# Nanobody variants against a zinc ribbon domain-containing protein from *Duganella guangzhouensis*

The site on this target is a patch of exposed aromatic rings and greasy side chains, with acidic and basic groups scattered among them. A binder has to cover the greasy surface, yet also offer a suitable partner to each charge and polar group it meets. The binder here is a nanobody, which works mainly through its three CDR loops. Its structures were all predicted, and whether each change helped or hurt binding was likewise judged by computation, not measured at the bench.

Target sequence: MRKCPSCAEVVKAEAVVCRFCQRELPAIEAPVKTQAQYEEEMLILMDKYSIFFDGFNYFYKKEKFPTFAAALEQAKAA

Starting nanobody: EVQLVESGGGLVQPGGSLRLSCAASDYTGVFAVMGWYRQAPGKGREFVAAIQSNGRAKYADSVKGRFTISRDNSKNTVYLQMNSLRAEDTAVYYCAAADLFTYGVRYWGQGTQVTVSS

In silico complex, binder last:
């Protein structure tokens, strides 16, 4: 797993295009984090910004978002 | 193959209580979220409650104060304590489990029937 440099969403390390923002991803040049490592970091951010995931959607202050990045952007703008 | 197995459903009178359990088999990790959805005849599947691996929980407004979700991460098991049951709680209750980077719920149970009737 690795982070898209344009939108910060987590994608498969071998991906050539980010499925969230549709931009091309750079070639892999260094070791990347495991899925478990990214999940742990994401749970820390979710706790910090009060974002909840119900298995389908991310929530911030009762507002529903289809992606983590969208929920995080809203939470940071508040 | 991972399987979610629900138990604890049944027939109960209005105002009664039931405790649902759901255990995941053959999974050695910890799901980021486990939860419960329900579907009444002629209706779509509706969110009931979910709990993250860090213990934070969310409930549908219709069940707040009556239902309590909990989990045991060491057993990959989620529980739903249902109190003050009403006729509108009658449904098939489905266990669900997901990780953060998969789109949608990754695993569903087969469902357990809860019937609230006099």
């Amino acid at each position: 797993m690795r982070k898209c440099p344009s939108c910060a969403e987590v994608v498969k390390a071998e991906a050539v295009v980010c499925r969230f923002c549709q931009r091309e991803l750079p070639a892999i040049e260094a070791p990347v984090k495991t899925q478990a490592q990214y999940e742990e970091e994401m749970l820390i951010l979710m706790d910090k910004y009060s974002i909840f995931f119900d298995g389908f959607n991310y929530f911030y202050k009762k507002e529903k978002f289809p992606t983590f990045a969208a929920a995080l952007e809203q939470a940071k703008a508040a | 193959e991972v399987q979610l197995v629900e138990s604890g459903g049944g027939l109960v009178q209005p105002g009664g209580s039931l405790r649902l359990s759901c255990a995941a088999s053959d999974y050695t990790g910890v799901f980021a979220v486990m939860g419960w959805y329900r579907q009444a005849p002629g209706k779509g599947r509706e969110f009931v409650a979910a709990i993250q691996s860090n213990g934070r929980a969310k409930y549908a407004d219709s069940v707040k104060g009556r239902f309590t979700i909990s989990r045991d991460n060491s057993k990959n098991t989620v529980y739903l304590q249902m109190n003050s049951l009403r006729a509108e709680d009658t449904a098939v209750y489905y266990c669900a489990a997901a990780d953060l980077f998969t789109y949608g719920v990754r695993y569903w149970g087969q469902g357990t029937q809860v019937t609230v009737s006099s």

Residues are numbered sequentially along each chain, not by an antibody scheme. In the starting model, CDR2 lay over the target's F52, with R56 in a salt bridge to D47. In CDR3, L100 and F101 covered the helix residues E39 and M42. V33 in CDR1 and A50 in CDR2 sat close to D54.

## K58M and D99N

This variant changed K58 in CDR2 and D99 in CDR3 of the starting design, and its affinity was expected to stay about the same. The starting design was kept. K58 had rested against the target's F52 and F59, and M58 did the same. D99 had placed a negative charge near the target's E39, while the neutral N99 made contact with it. That relief may have been offset by backbone hydrogen bonds lost at F101 and V105, though the contacts do not settle it.

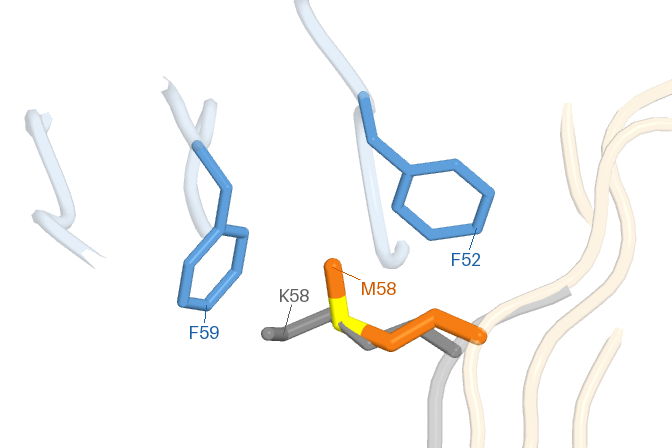
K58M beside the target's F52 and F59, with the old side chain in gray, the new one in orange and the target's residues in blue. Dashes in these pictures mark polar contacts in a single prediction; the text counts only contacts that most of the models share.

## F101L and V105I

Both changes fell in CDR3 of the starting design, and together they were predicted to leave affinity nearly unchanged, so neither was carried forward. F101 had covered the target's M1, V10, Q35, Y38, E39 and M42, with a backbone hydrogen bond to R19. The smaller L101 reached only Q35, E39 and M42. I105 kept the contacts of V105 with G55 and F56. Why the losses at position 101 cost so little is not clear from the contacts.

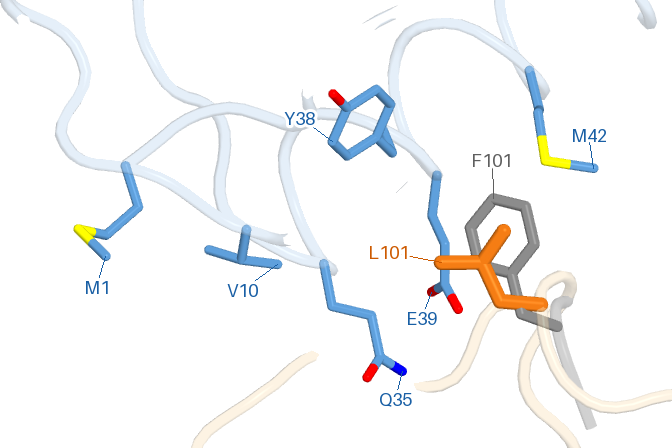
F101L, shown with the target's M1, V10, Q35, Y38, E39 and M42.

## F101W and V105S

With tryptophan at 101 and serine at 105, the starting design was again expected to hold about the same affinity, and it remained the best design so far. W101 touched only the target's Q35, and S105 lost the steady contacts V105 had made with G55 and F56. Nearby, R106 of the binder formed a side-chain hydrogen bond to the backbone of G55 and lay against F56. These new contacts may have made up for the lost ones.

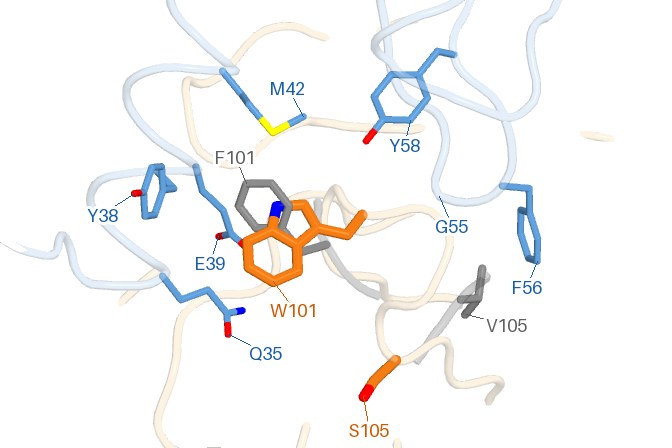
F101W and V105S near the target's Q35, Y38, E39, M42, G55, F56 and Y58.

## A57T and Y103D

Changing A57 in CDR2 and Y103 in CDR3 was expected to enhance affinity, and both changes were carried forward. Position 57 only grazed the target's F52 before and after. Y103 had no steady partner, whereas D103 formed a salt bridge with the target's R19 and also touched F20. Opposite charges attract, so this pairing probably contributed, but the two changes were not tested apart. T102 also came to rest against F53 and Y58, while F101 and V105 each lost a backbone hydrogen bond.

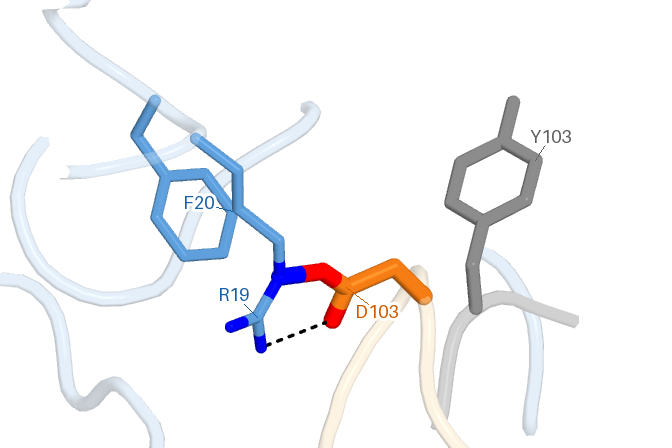
Y103D beside the target's R19 and F20.

## F101W and R106S

Made on the new best design, this CDR3 pair was predicted to reduce affinity greatly, and it was dropped. F101 had covered the target's M1, V10, Q35, E39 and M42. R106 had held the backbone of G55 through its side chain and lain against F56. The model could not place the variant reliably, so its new contacts are unknown. Serine is too short to cover what arginine did, which may be part of the reason. F101W had been tolerated in the starting design, but alongside a different change.

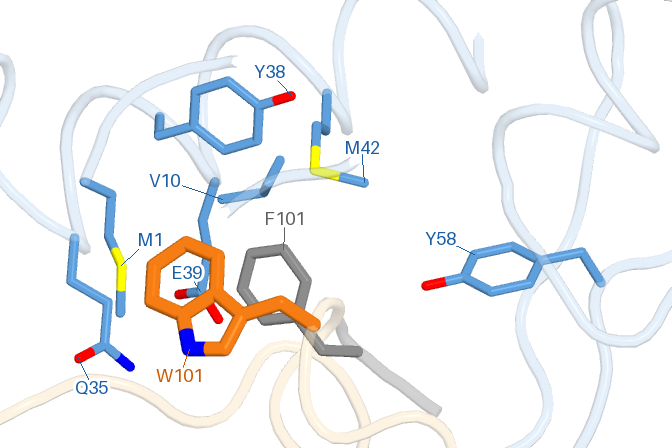
F101W, with the target's M1, V10, Q35, Y38, E39, M42 and Y58.

## Q52A and R56G

Trimming these two CDR2 side chains was expected to cost a great deal of affinity, and the best design so far stood. Q52 had touched the target's L43 and F52 and made a side-chain hydrogen bond to the backbone of F53. R56 had paired with D47 and covered part of F52. No dependable placement emerged for the variant. Alanine cannot make that hydrogen bond and glycine carries no charge for D47, a likely reason for the drop, though the shares of the two changes are unknown.

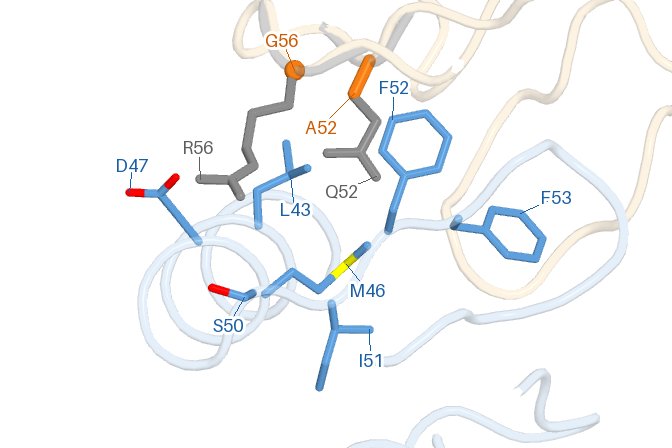
Q52A and R56G laid onto the earlier design's pose, near the target's L43, M46, D47, S50, I51, F52 and F53.

## N54V and R106Y

A large loss of affinity was predicted for this pair, one change in CDR2 and one in CDR3, and neither was kept. N54 had only grazed the target's L43 and D47. R106 had been more engaged, with its side chain bonded to the backbone of G55 and resting on F56. The variant's pose was too uncertain to read. Tyrosine offers an aromatic ring for F56 but not arginine's positive charge, which may have mattered.

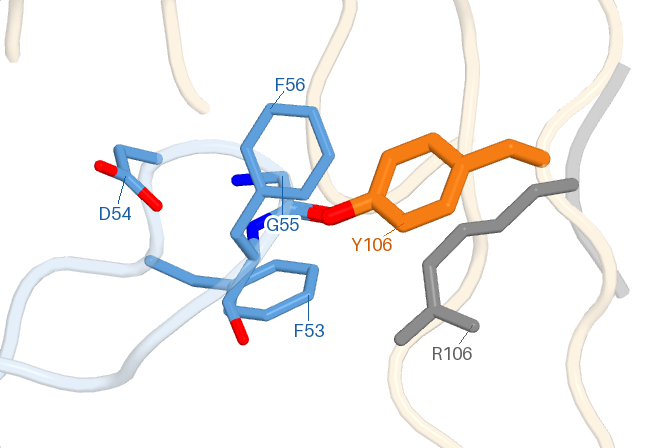
R106Y, with the target's F53, D54, G55 and F56.

## L100F and T102I

This CDR3 pair was expected to reduce affinity, so the best design so far kept L100 and T102. F100 still covered the target's E39, M42, L43, M46 and F53, and added Y58, but the backbone hydrogen bonds from position 100 to E39 and Y58 were gone. T102 had touched F53 and Y58 and bonded through its side chain to the backbone of P66, while I102 merely came near R19. Isoleucine has no hydroxyl to replace that bond, which probably counted against it.

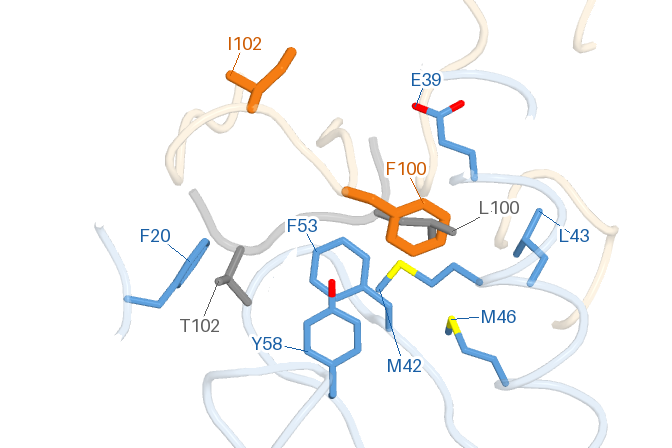
L100F and T102I among the target's F20, E39, M42, L43, M46, F53 and Y58.

## L100V and F101L

Shrinking two neighboring CDR3 side chains gave a variant with lower expected affinity, and the changes were not adopted. V100 touched only the target's Q35 and E39, losing M42, L43, M46 and F53 along with both backbone hydrogen bonds. L101 moved onto some of that ground, meeting E39, M42, L43 and F53 and bonding through its backbone to Y58. T102 lost its contacts too. The smaller pair probably covered the greasy surface less completely.

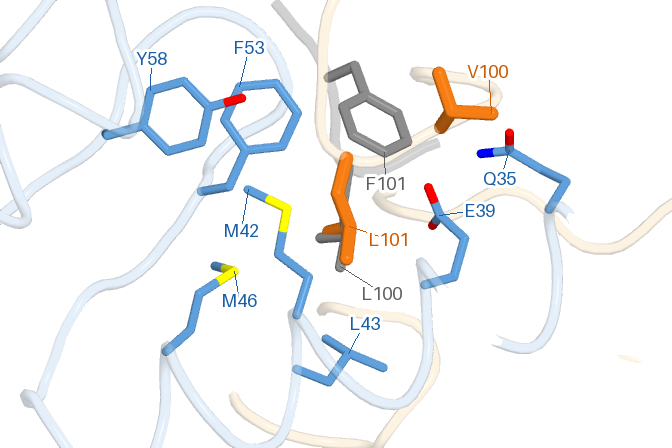
L100V and F101L, with the target's Q35, E39, M42, L43, M46, F53 and Y58.

## Q52M and D99N

Here a CDR2 change and a CDR3 change were together predicted to reduce affinity, and the earlier residues stayed. M52 touched the target's M46 and F52 but lost the side-chain hydrogen bond to the backbone of F53. D99 had bonded to Q35 while sitting near the like-charged E39, and N99 only grazed E39 and F53. L100 also lost its backbone hydrogen bonds. Methionine cannot replace glutamine's hydrogen bond, one plausible part of the cost.

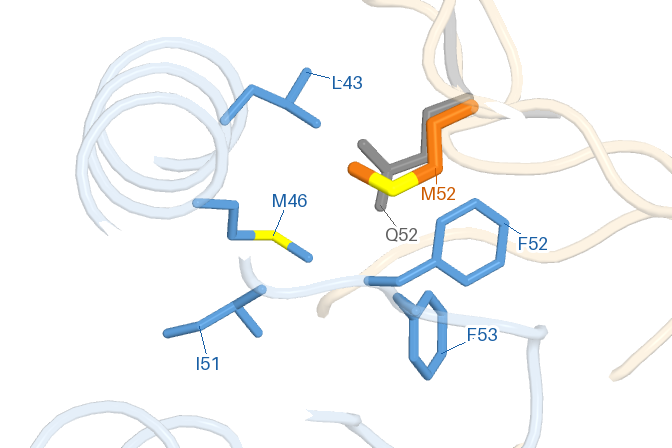
Q52M, near the target's L43, M46, I51, F52 and F53.

## Q52L and L100N

Affinity was expected to fall with this pair as well, and the best design so far was unchanged. L52 in CDR2 kept contact with the target's L43 and F52 but gave up the hydrogen bond to the backbone of F53. In CDR3, N100 only grazed Q35, E39 and F53, where L100 had covered five residues and made two backbone hydrogen bonds. A polar asparagine suits greasy M42, L43 and M46 poorly, which may explain part of the loss.

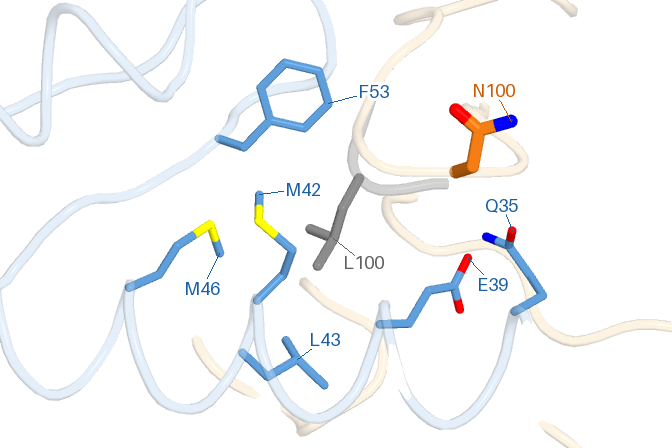
L100N beside the target's Q35, E39, M42, L43, M46 and F53.

## A32G and T102S

With A32 in CDR1 and T102 in CDR3 changed, the variant was predicted to bind more tightly, and both changes joined the best design so far. Position 32 only grazed the target's E39 either way. S102 gave up T102's contacts with F53 and P66, but its side chain bonded to E9 and to the backbone of F68, its backbone bonded to Y58, and it touched F20 and T67. The small, polar serine seems to fit this pocket of mixed character, although A32G was never tested alone.

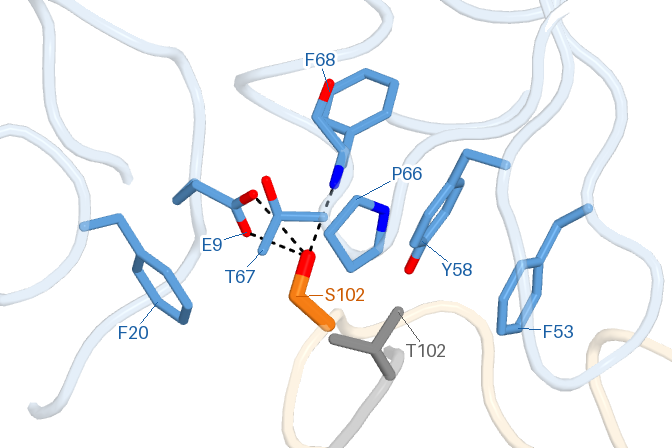
T102S, with the target's E9, F20, F53, Y58, P66, T67 and F68.

## K58S and S102D

This pair, one change in CDR2 and one in CDR3, was expected to reduce affinity sharply and was set aside. K58 had lain along the target's F52 and F59, and S102 had bonded to E9, Y58 and F68. The new arrangement could not be modelled with confidence. Aspartate at 102 would bring a negative charge toward the negative E9, a likely source of repulsion, but K58S may have contributed as well.

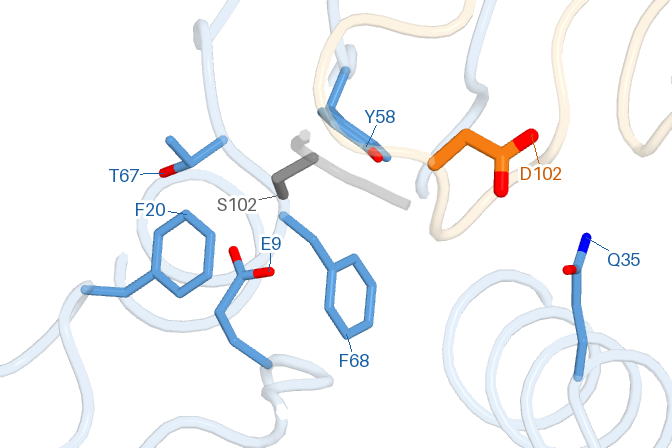
S102D laid onto the earlier design's pose, with the target's E9, F20, Q35, Y58, T67 and F68.

## D99F and F101L

The model predicted a severe loss of affinity from these two CDR3 changes, and the best design so far held. D99 had only grazed the target's Q35, E39 and F53, while F99 rested against E39. L101 kept V10, Y38, E39 and M42 but lost M1 and Q35, and its backbone bond moved from Y58 to E39. S102 lost its bond to E9 and its contact with F20. An aromatic ring does nothing to answer E39's charge, but the contacts do not fully explain so large a drop.

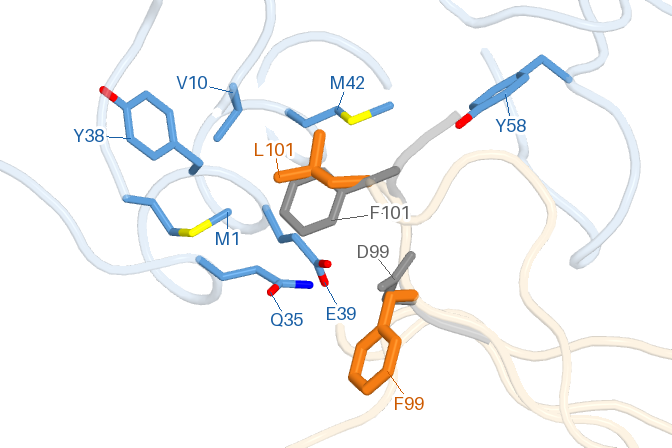
D99F and F101L, near the target's M1, V10, Q35, Y38, E39, M42 and Y58.

## Q52M and K58F

Two larger greasy residues in CDR2 were expected to cut affinity heavily, and neither was retained. Q52 had touched the target's F52 and bonded to the backbone of F53, and K58 had rested on F52 and F59. No trustworthy pose was found for the variant. M52 would again lack glutamine's hydrogen bond. Why F58 would not settle beside two aromatic rings is not explained by the contacts.

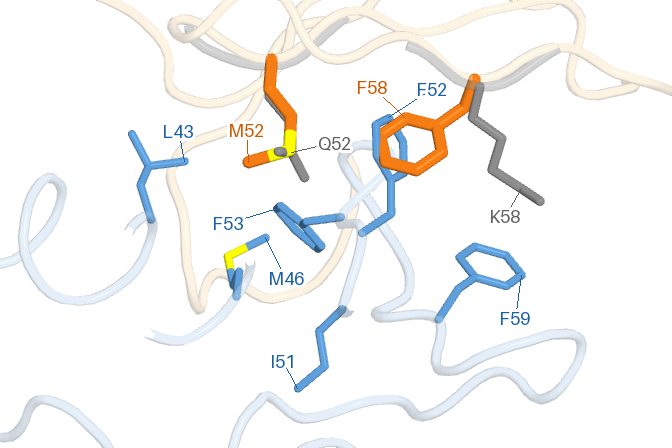
Q52M and K58F laid onto the earlier design's pose, with the target's L43, M46, I51, F52, F53 and F59.

## D99E and D103T

Lower affinity was expected from this CDR3 pair, and both aspartates stayed in place. E99 gained a hydrogen bond to the target's Q35. T103 still touched R19 and F20, but the salt bridge to R19 was lost, and F101 no longer reached M42. Uncharged threonine cannot answer R19's positive charge, which probably outweighed the new bond at Q35.

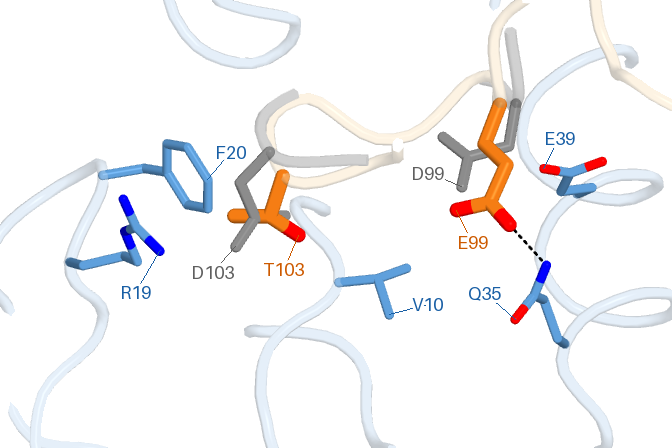
D99E and D103T, with the target's V10, R19, F20, Q35 and E39.

## V33R and A50S

Changing V33 in CDR1 and A50 in CDR2 was predicted to weaken binding drastically, and the best design so far was kept. V33 had nestled against the target's F53 and D54, and A50 against F52 and D54. The variant had no pose worth interpreting. Arginine is far bulkier than valine, so crowding may have outweighed any attraction to D54, though A50S could also have played a part.

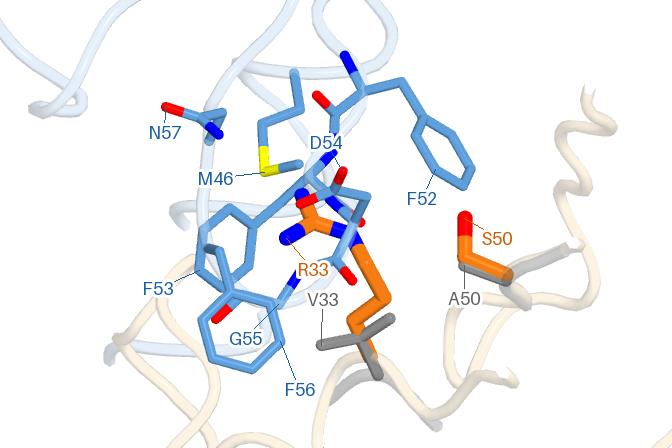
V33R and A50S laid onto the earlier design's pose, near the target's M46, F52, F53, D54, G55, F56 and N57.

## G32E and A50T

This variant, changed in CDR1 and CDR2, was also expected to lose much of its affinity, and its changes were not carried forward. G32 had only grazed the target's E39, and A50 had sat against F52 and D54. Once more the modelled placement was unreliable. Glutamate at 32 would put a negative charge near E39, and threonine at 50 is larger than alanine. Either could have done harm.

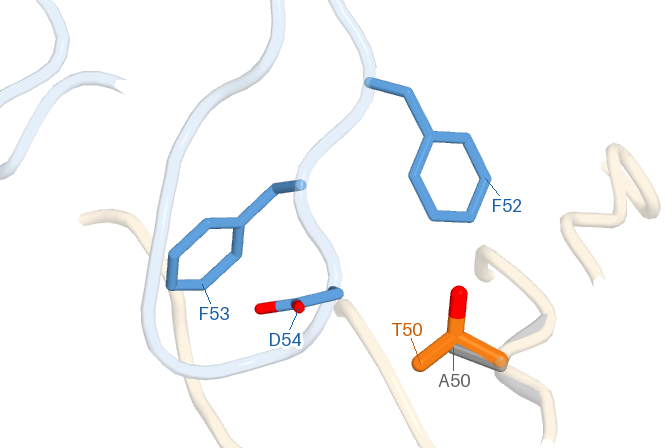
A50T laid onto the earlier design's pose, with the target's F52, F53 and D54.

## The best design overall

The best design carried A32G, A57T, T102S and Y103D, and its affinity was predicted to be far higher than that of the starting nanobody. Its modelled interface was only moderately confident.

Final nanobody: EVQLVESGGGLVQPGGSLRLSCAASDYTGVFGVMGWYRQAPGKGREFVAAIQSNGRTKYADSVKGRFTISRDNSKNTVYLQMNSLRAEDTAVYYCAAADLFSDGVRYWGQGTQVTVSS

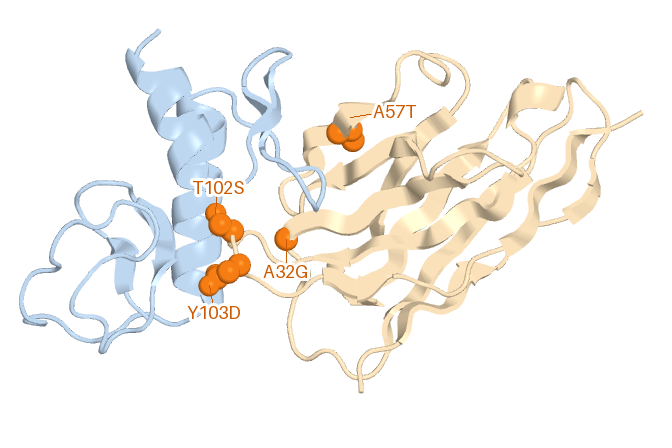
The whole final complex, with the target in pale blue, the binder in pale orange and the side chains that differ from the start as orange spheres.

## What this target wants from a binder

The predictions favor a binder that covers the greasy surface while giving the polar groups partners of the right kind. Most changes were tested in pairs, so these lessons are tendencies.

In CDR3, position 100 favored leucine, which covered E39, M42, L43 and F53 and made backbone hydrogen bonds. Phenylalanine, valine and asparagine all appeared in weaker variants. Position 101 favored phenylalanine in the improved designs, although leucine and tryptophan made little difference in the starting one. Position 102 favored a small hydroxyl side chain, with serine ahead of threonine, and aspartate is best avoided near E9. Position 103 favored a negative charge to meet R19. Aspartate at 99 was never improved upon, even though it sits near E39. R106 appears worth keeping for the backbone of G55.

In CDR2, Q52 suited the backbone of F53, and alanine, leucine and methionine all came with losses. R56 answers the negative D47. K58 lay well along F52 and F59. Methionine there was neutral in the starting design, but serine and phenylalanine appeared in much weaker variants.

Where the binder comes close to F52, F53 and D54, the predictions favor the compact V33 and A50, and bulk is a risk. At position 32, near E39, glycine is a reasonable choice and a negative charge is best avoided.